# Designing a nanobody against a bacterial transposase domain

The target is a bacterial protein containing an IS204/IS1001/IS1096/IS1165 transposase zinc-finger domain. The site lies mainly near its C-terminus and includes helix, loop and strand.

Target sequence: MTNSQEIFSIALGLEEPWQISSVSFDKDKSQLDIHLNFTKGYKFEAEDGNHYTAHDTVERSWQHLNFFQHHCYLHAKVPRVKQSDGKIRTQSVPWARPNSGFTLLFEAFSMLCESRVKILIQ

Starting nanobody, numbered sequentially: EVQLVESGGGLVQAGESLRLSCAASGSNISIRIAGWYRQPPGKQREGVAAILPRGLALYAESVKGRFAISKANAKNTVYLQMNSLRPEDTAVYYCKVLTPDGSYWGQGTQVTVSS

Predicted starting complex, target first:
Amino acid sequence: MTNSQEIFSIALGLEEPWQISSVSFDKDKSQLDIHLNFTKGYKFEAEDGNHYTAHDTVERSWQHLNFFQHHCYLHAKVPRVKQSDGKIRTQSVPWARPNSGFTLLFEAFSMLCESRVKILIQ
Amino acid sequence: EVQLVESGGGLVQAGESLRLSCAASGSNISIRIAGWYRQPPGKQREGVAAILPRGLALYAESVKGRFAISKANAKNTVYLQMNSLRPEDTAVYYCKVLTPDGSYWGQGTQVTVSS
Repeated sequence: MTNSQEIFSIALGLEEPWQISSVSFDKDKSQLDIHLNFTKGYKFEAEDGNHYTAHDTVERSWQHLNFFQHHCYLHAKVPRVKQSDGKIRTQSVPWARPNSGFTLLFEAFSMLCESRVKILIQ
Repeated sequence: EVQLVESGGGLVQAGESLRLSCAASGSNISIRIAGWYRQPPGKQREGVAAILPRGLALYAESVKGRFAISKANAKNTVYLQMNSLRPEDTAVYYCKVLTPDGSYWGQGTQVTVSS
């Protein structure tokens, strides 16, 4: 049944090529895991301006905002594309910065939380 | 490298308004999240407002309904409209932006609200 997938897709603002493939709750870990994938054959815009289908994928995970008492994580097979220079590069996802382990929404809420502001490098 | 320049601070009376600006410049600037923090005298720095790429805005409870964060994507500029100012809003206000490469802080602008 797709009711939970629809609700989470709307809440995350997902658009093509991204959709939810599964949602699971682990009561023992107090954990909610949301798995995302992309439409097969989608052509991603690379940094060279050209569009490529995925060469392969790499698994990435991001911490999202808690859902009640559950820690929430997003997981996706992130496409890598082989560009005209022969190099294979990981594509960005719309919900997170390239090098972050947290979603944009998590980071925005953290900016309003006192505990994270004090200890940045300077 | 991203440089942030804040402006618009000053001394005002309670009940008045100020608009802070934070202009981002440099190479490869792409603001993903932007926000404002403030540090009241003798207190820890606290988050005030944040704005996400699609324009969703989040606010600290103490300023909700009085402050409005916005951005002008074409100018790489983030604004904080501060209405109905109170003496407890007195603080140094800092802009912070998150880019794909990391995070950057402004140098701060003083806002002083007299009673």

All structures and binding outcomes here are computed, not measured. Each mutant edits the nanobody and is compared with the reference, the best design so far.

## 1. Ala57Ile

Would you expect Ala57Ile to loosen the nanobody's hold? Yes, the predicted hold loosens sharply. Ala57, in CDR2, has no steady target contact, and the mutant cannot be placed confidently. The contacts offer no explanation.

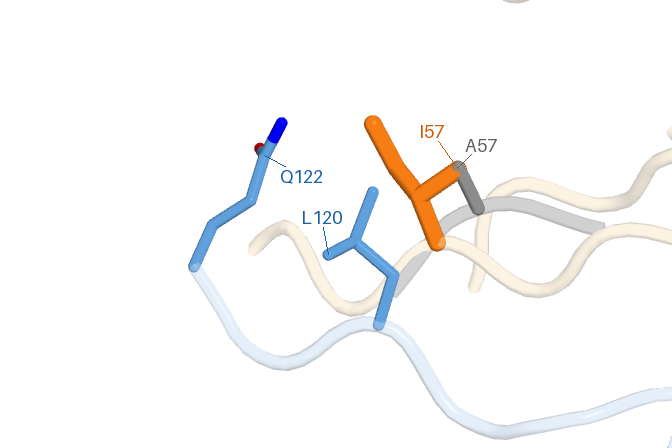
Ala57Ile near target Leu120 and Gln122, with the old side chain gray, the new one orange and target residues blue. Here and below, any dashes link polar atoms that lie close in one sampled model; a bond that most other predictions lack is treated as absent in the text.

## 2. Gly35Leu and Leu58Phe

Is the Gly35Leu/Leu58Phe mutant likely to gain or lose affinity? It is predicted to lose a great deal. Gly35 in CDR1 grazes target Met111, while Leu58 in CDR2 rests against target Ala108, Phe109 and Leu112. No reliable pose emerges. A rigid ring may fit this patch poorly, but either edit could be responsible.

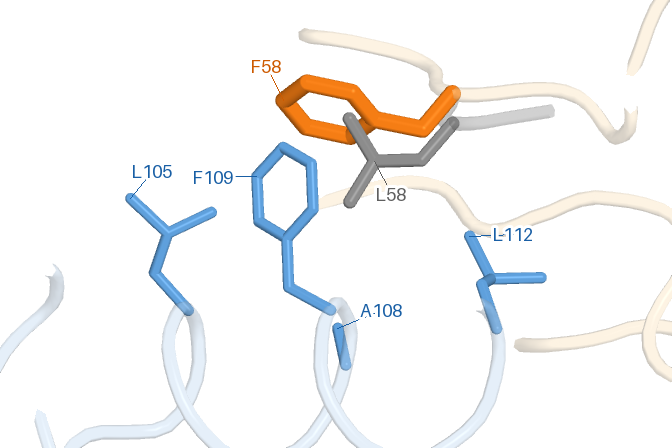
Leu58Phe beside target Leu105, Ala108, Phe109 and Leu112.

## 3. Ile33Thr and Tyr59Trp

Which direction does binding move with Ile33Thr and Tyr59Trp? Steeply downward, in the prediction, with no dependable pose. Ile33 in CDR1 meets target Leu104, Glu107, Ala108 and Met111, whereas Tyr59 in CDR2 only brushes target Leu112. Smaller, polar threonine may cover the helix less well, though tryptophan's bulk could also matter.

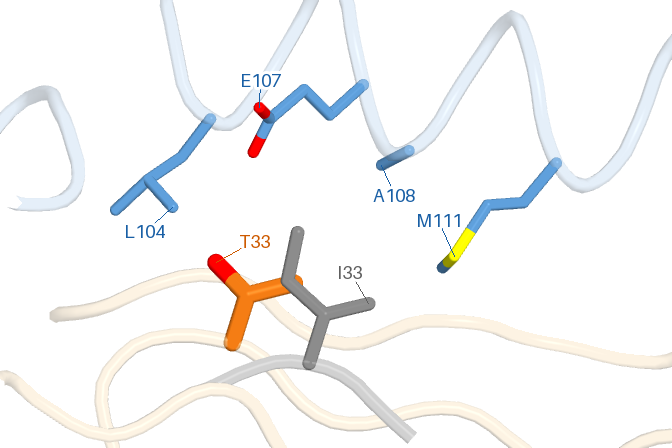
Ile33Thr beside target Leu104, Glu107, Ala108 and Met111.

## 4. Leu58Met and Thr99Tyr

Would Leu58Met with Thr99Tyr loosen the hold? Yes, it is predicted to loosen greatly, leaving the placement uncertain. Flexible methionine may replace leucine's compact hydrophobic packing poorly. Alternatively, tyrosine may disturb CDR3, where Thr99 makes a backbone hydrogen bond to target Arg97.

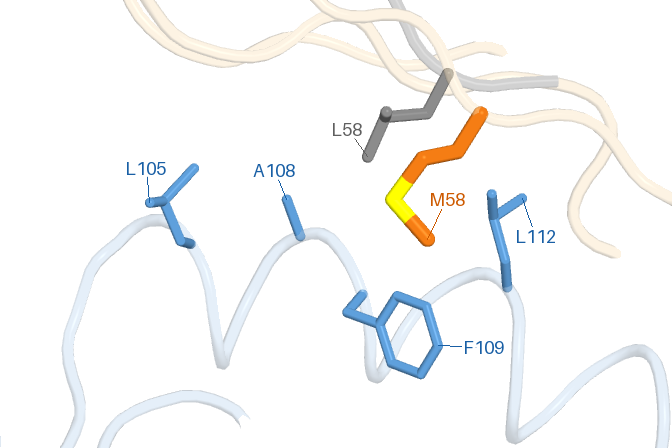
Leu58Met beside target Leu105, Ala108, Phe109 and Leu112.

## 5. Pro53Leu

Is Pro53Leu likely to gain or lose affinity? A large loss is predicted, without a confident pose. Pro53 lies against target Leu104. Since leucine is also nonpolar, proline's shape or its restraint of the CDR2 backbone probably matters.

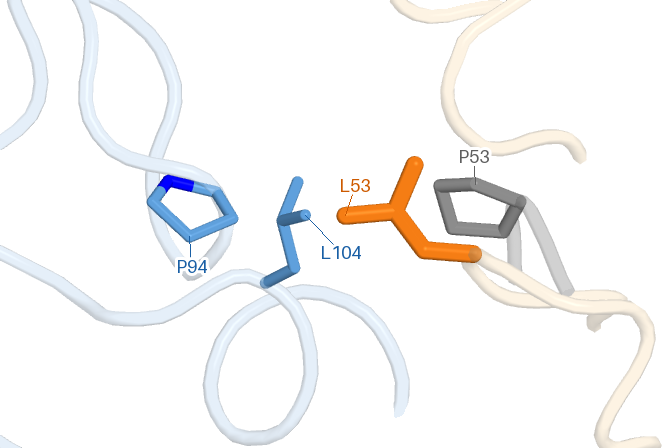
Pro53Leu, laid onto the reference pose, near target Pro94 and Leu104.

## 6. Leu98Gln and Thr99Gln

Which way does binding move with Leu98Gln and Thr99Gln? Predicted binding falls steeply, and no convincing pose forms. In CDR3, Leu98 lies against target Arg97 and Glu107, beside Thr99's backbone bond. Even charged residues have nonpolar stems, which may suit leucine better than glutamine, although the edits cannot be separated.

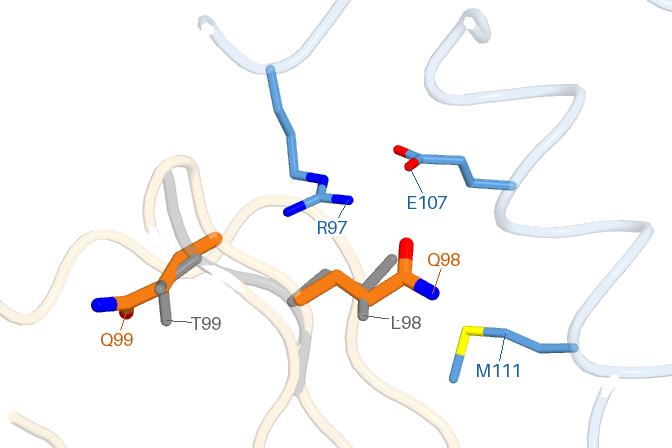
Leu98Gln and Thr99Gln, laid onto the reference pose, near target Arg97, Glu107 and Met111.

## 7. Tyr59Leu and Ser103Asn

Would you expect Tyr59Leu with Ser103Asn to loosen the hold? No, the predicted hold tightens, and this mutant becomes the reference. The pose shifts. Where Tyr59 only brushed target Leu112, Leu59 pairs backbone to backbone with target Leu120 and touches target Gln122. In CDR3, Asn103 hydrogen-bonds to target Arg97, while Ser103 had no steady contact.

Nanobody Ala57 also gains packing and a backbone bond with target Gln122, and nanobody Ala60 meets target Val117. CDR2 appears to align with the target's terminal strand, but neither edit alone can take the credit.

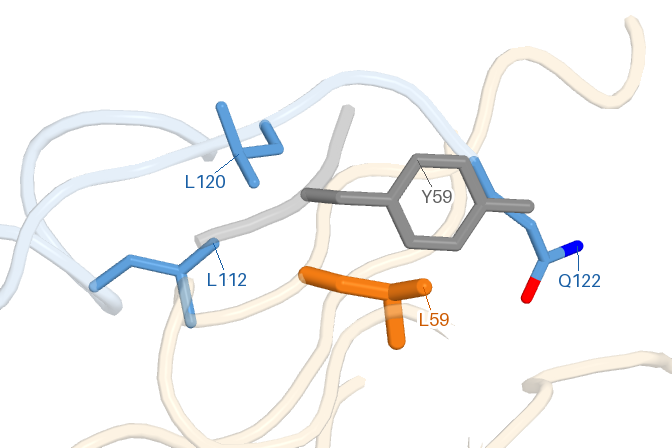
Tyr59Leu with target Leu112, Leu120 and Gln122.

## 8. Pro100Ala

Is Pro100Ala likely to gain or lose affinity? It is predicted to gain, and the edit joins the reference. Both proline and alanine at this CDR3 position rest against target Pro98, so the contacts do not explain the improvement. A less constrained loop is one possibility.

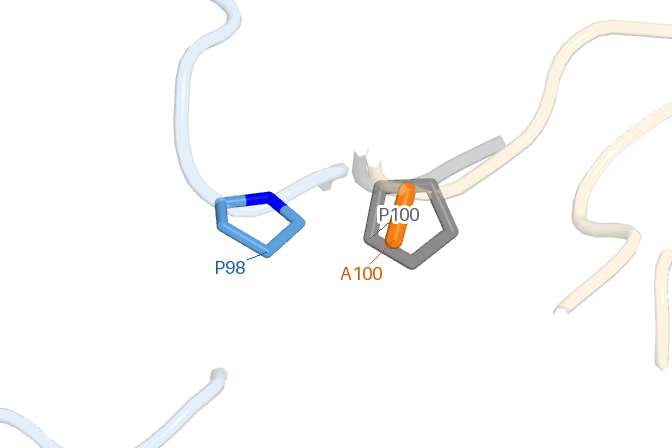
Pro100Ala beside target Pro98.

## 9. Ala57Ile

Which direction does binding move with Ala57Ile on this reference? Downward, as modelled. Ala57 now only grazes target Gln122, whereas Ile57 packs against it and forms a backbone bond with target Leu120. Nanobody Arg32 gains target Leu104, but Ile33 loses target Glu107. Added contacts do not guarantee a better prediction.

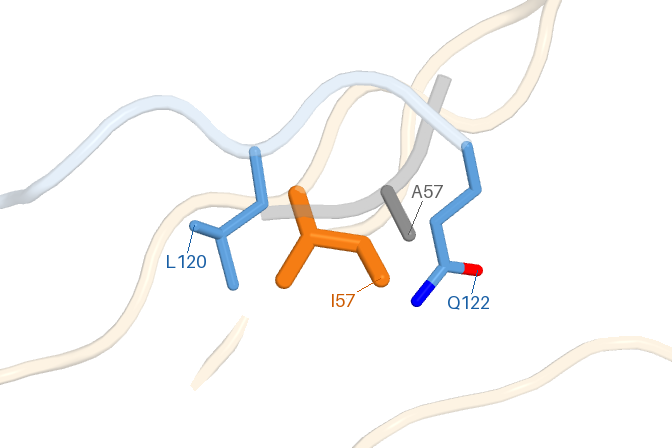
Ala57Ile beside target Leu120 and Gln122.

## 10. Ile33Trp and Leu98Tyr

Would Ile33Trp with Leu98Tyr loosen the hold? Yes, drastically in the prediction, with no trustworthy pose. Ile33 contacts target Leu104, Glu107 and Ala108, and Leu98 contacts target Arg97, Glu107 and Met111. Large rings at either position may crowd this shared stretch of helix.

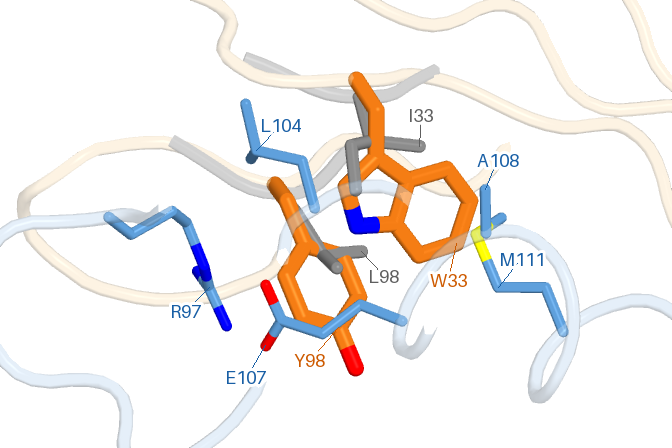
Ile33Trp and Leu98Tyr, laid onto the reference pose, near target Arg97, Leu104, Glu107, Ala108 and Met111.

## 11. Ile33Thr

Is Ile33Thr alone likely to gain or lose affinity? It is predicted to lose heavily. Threonine keeps contact with target Ala108 but gives up target Leu104 and Glu107. Both side chains branch near the backbone, so isoleucine's extra reach and nonpolar surface probably make the difference.

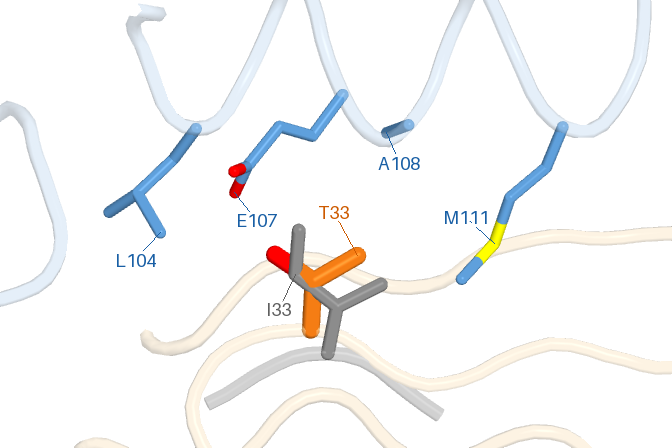
Ile33Thr beside target Leu104, Glu107, Ala108 and Met111.

## 12. Gly35Leu and Ala57Ile

Which way does binding move with Gly35Leu and Ala57Ile? Predicted binding rises, and both edits enter the reference. Gly35 merely grazed target Met111, but Leu35 packs against target Leu112. Ile57 turns a glancing contact with target Gln122 into a backbone bond.

Nanobody Tyr37 also reaches target Leu112, while Arg32 meets target Leu104 and hydrogen-bonds to target Pro94's backbone. Nanobody Ile33 loses target Glu107, and Lys96 loses target Met111. Because Ala57Ile alone fared worse, leucine filling a hydrophobic gap is a plausible explanation, though Gly35Leu is untested alone.

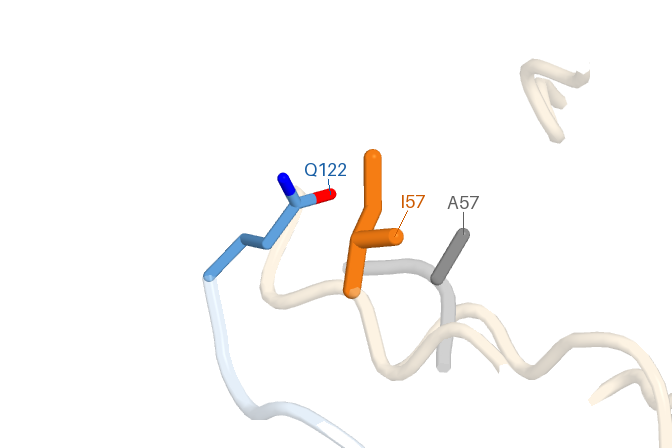
Ala57Ile beside target Gln122.

## 13. Leu35Trp and Leu52Ile

Would you expect Leu35Trp with Leu52Ile to loosen the hold? Yes, the modelled hold weakens severely and the pose becomes unreliable. Leu35 meets target Leu112, and Leu52 in CDR2 covers target Leu104, Leu105 and Ala108. Both replacements are hydrophobic, suggesting that tryptophan's size or isoleucine's branching spoils the fit.

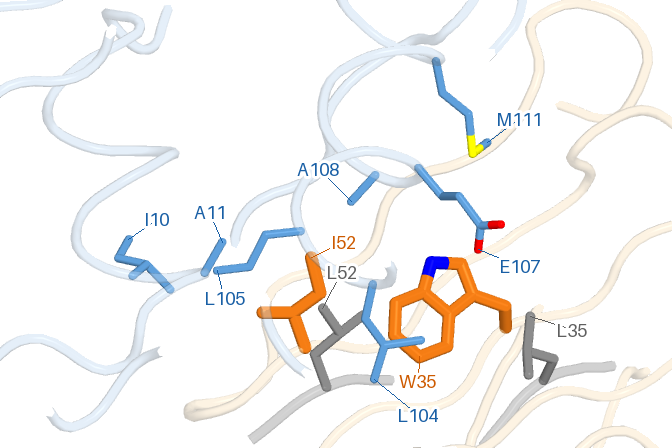
Leu35Trp and Leu52Ile near target Leu104, Leu105, Glu107, Ala108 and Met111.

## 14. Leu59Tyr and Leu98Arg

Is the Leu59Tyr/Leu98Arg mutant likely to gain or lose affinity? A major loss is predicted, with no settled pose. Restoring tyrosine may disrupt Leu59's backbone pairing with target Leu120. Arginine, meanwhile, would put positive charge where Leu98 meets target Arg97 and Met111. Either could contribute.

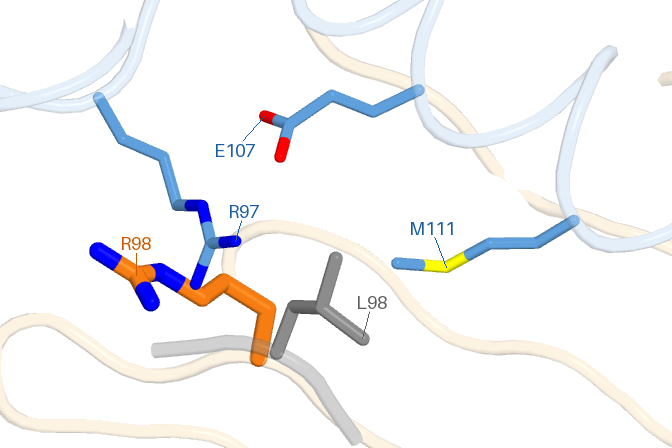
Leu98Arg, laid onto the reference pose, near target Arg97, Glu107 and Met111.

## 15. Arg32Met and Leu58Tyr

Which direction does binding move with Arg32Met and Leu58Tyr? Far downward, as computed, and the placement is doubtful. In CDR1, methionine cannot reproduce arginine's side-chain hydrogen bonding to target Pro94's backbone. Leu58 now nestles among target Leu105, Ala108, Phe109, Leu112, Ile119 and Ile121, a greasy pocket that may not suit tyrosine. Their separate effects are unknown.

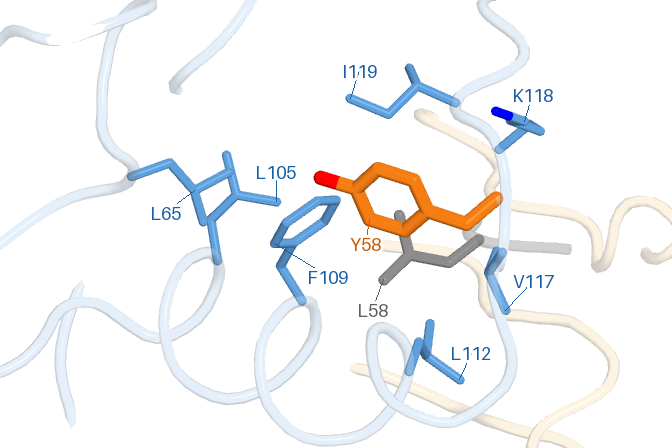
Leu58Tyr near target Leu105, Phe109, Leu112 and Ile119.

## 16. Ile33Asp and Leu35Asn

Would Ile33Asp with Leu35Asn loosen the hold? Yes, it is predicted to loosen dramatically, with no credible pose. Ile33 covers target Leu104 and Ala108, and Leu35 covers target Leu112. Burying charged or polar groups against these residues probably costs favorable contacts with water and returns little.

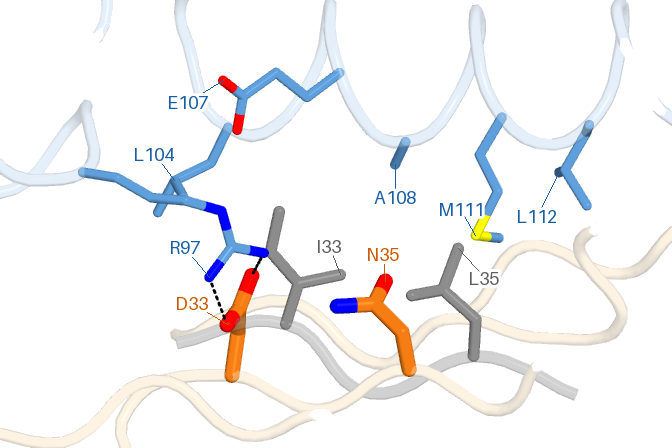
Ile33Asp and Leu35Asn near target Leu104, Glu107, Ala108, Met111 and Leu112.

## 17. Ile57Ser

Is Ile57Ser likely to gain or lose affinity? Likely neither; predicted affinity roughly holds, and the reference keeps isoleucine. Serine preserves the backbone bond with target Gln122, suggesting the side chain matters little in this setting. Nanobody Tyr37 loses target Leu112, and Glu61 loses its salt bridge to target Lys118, with little net effect.

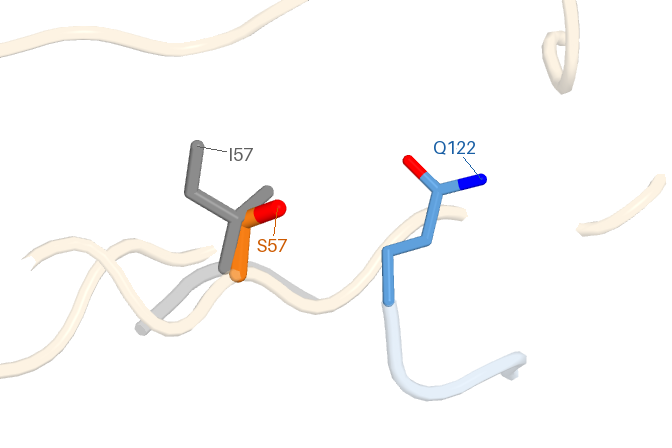
Ile57Ser beside target Gln122.

## 18. Ala50Val and Leu98Tyr

Which way does binding move with Ala50Val and Leu98Tyr? Predicted binding drops sharply, and no firm pose emerges. Ala50 in CDR2 sits against target Leu112, where valine may be too bulky. Tyrosine may equally misfit Leu98's place beside target Arg97 and Met111.

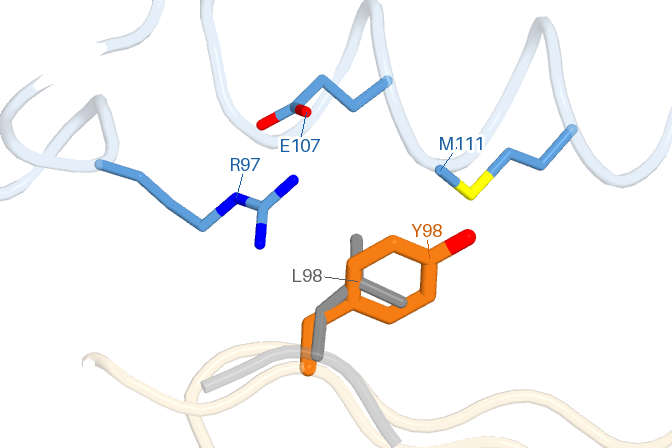
Leu98Tyr, laid onto the reference pose, near target Arg97, Glu107 and Met111.

## What this target wants

The best design is mutant 12, carrying Gly35Leu, Ala57Ile, Tyr59Leu, Pro100Ala and Ser103Asn. Its interface is confidently modelled, and it is predicted to bind far better than the start.

Its sequence: EVQLVESGGGLVQAGESLRLSCAASGSNISIRIALWYRQPPGKQREGVAAILPRGLILLAESVKGRFAISKANAKNTVYLQMNSLRPEDTAVYYCKVLTADGNYWGQGTQVTVSS

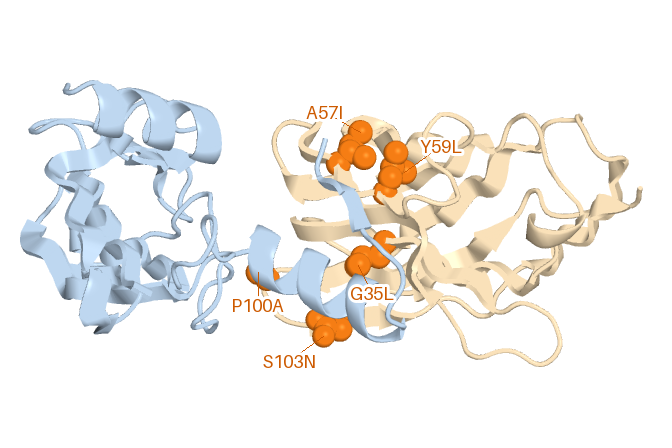
The whole complex, with the target pale blue, the nanobody pale orange and side chains that differ from the start as orange spheres.

The predictions favor compact nonpolar side chains against the target helix from Leu104 to Leu112, supplied by nanobody Ile33, Leu35, Ala50, Leu52, Pro53 and Leu58. Single edits support Ile33 and Pro53 most directly.

They also favor backbone pairing of nanobody positions 57, 59 and 61 with target Gln122, Leu120 and Lys118. Leucine appears to suit position 59, while 57 accepts isoleucine or serine in the best design. Around target Arg97 and Pro98, the favored CDR3 has Leu98, Thr99, Ala100 and hydrogen-bonding Asn103. Nanobody Arg32 adds a bond to target Pro94, and Arg54 a salt bridge to target Glu15.

The predictions argue against aromatic or polar replacements at nanobody positions 33, 35, 58 and 98, although most of that evidence comes from paired edits.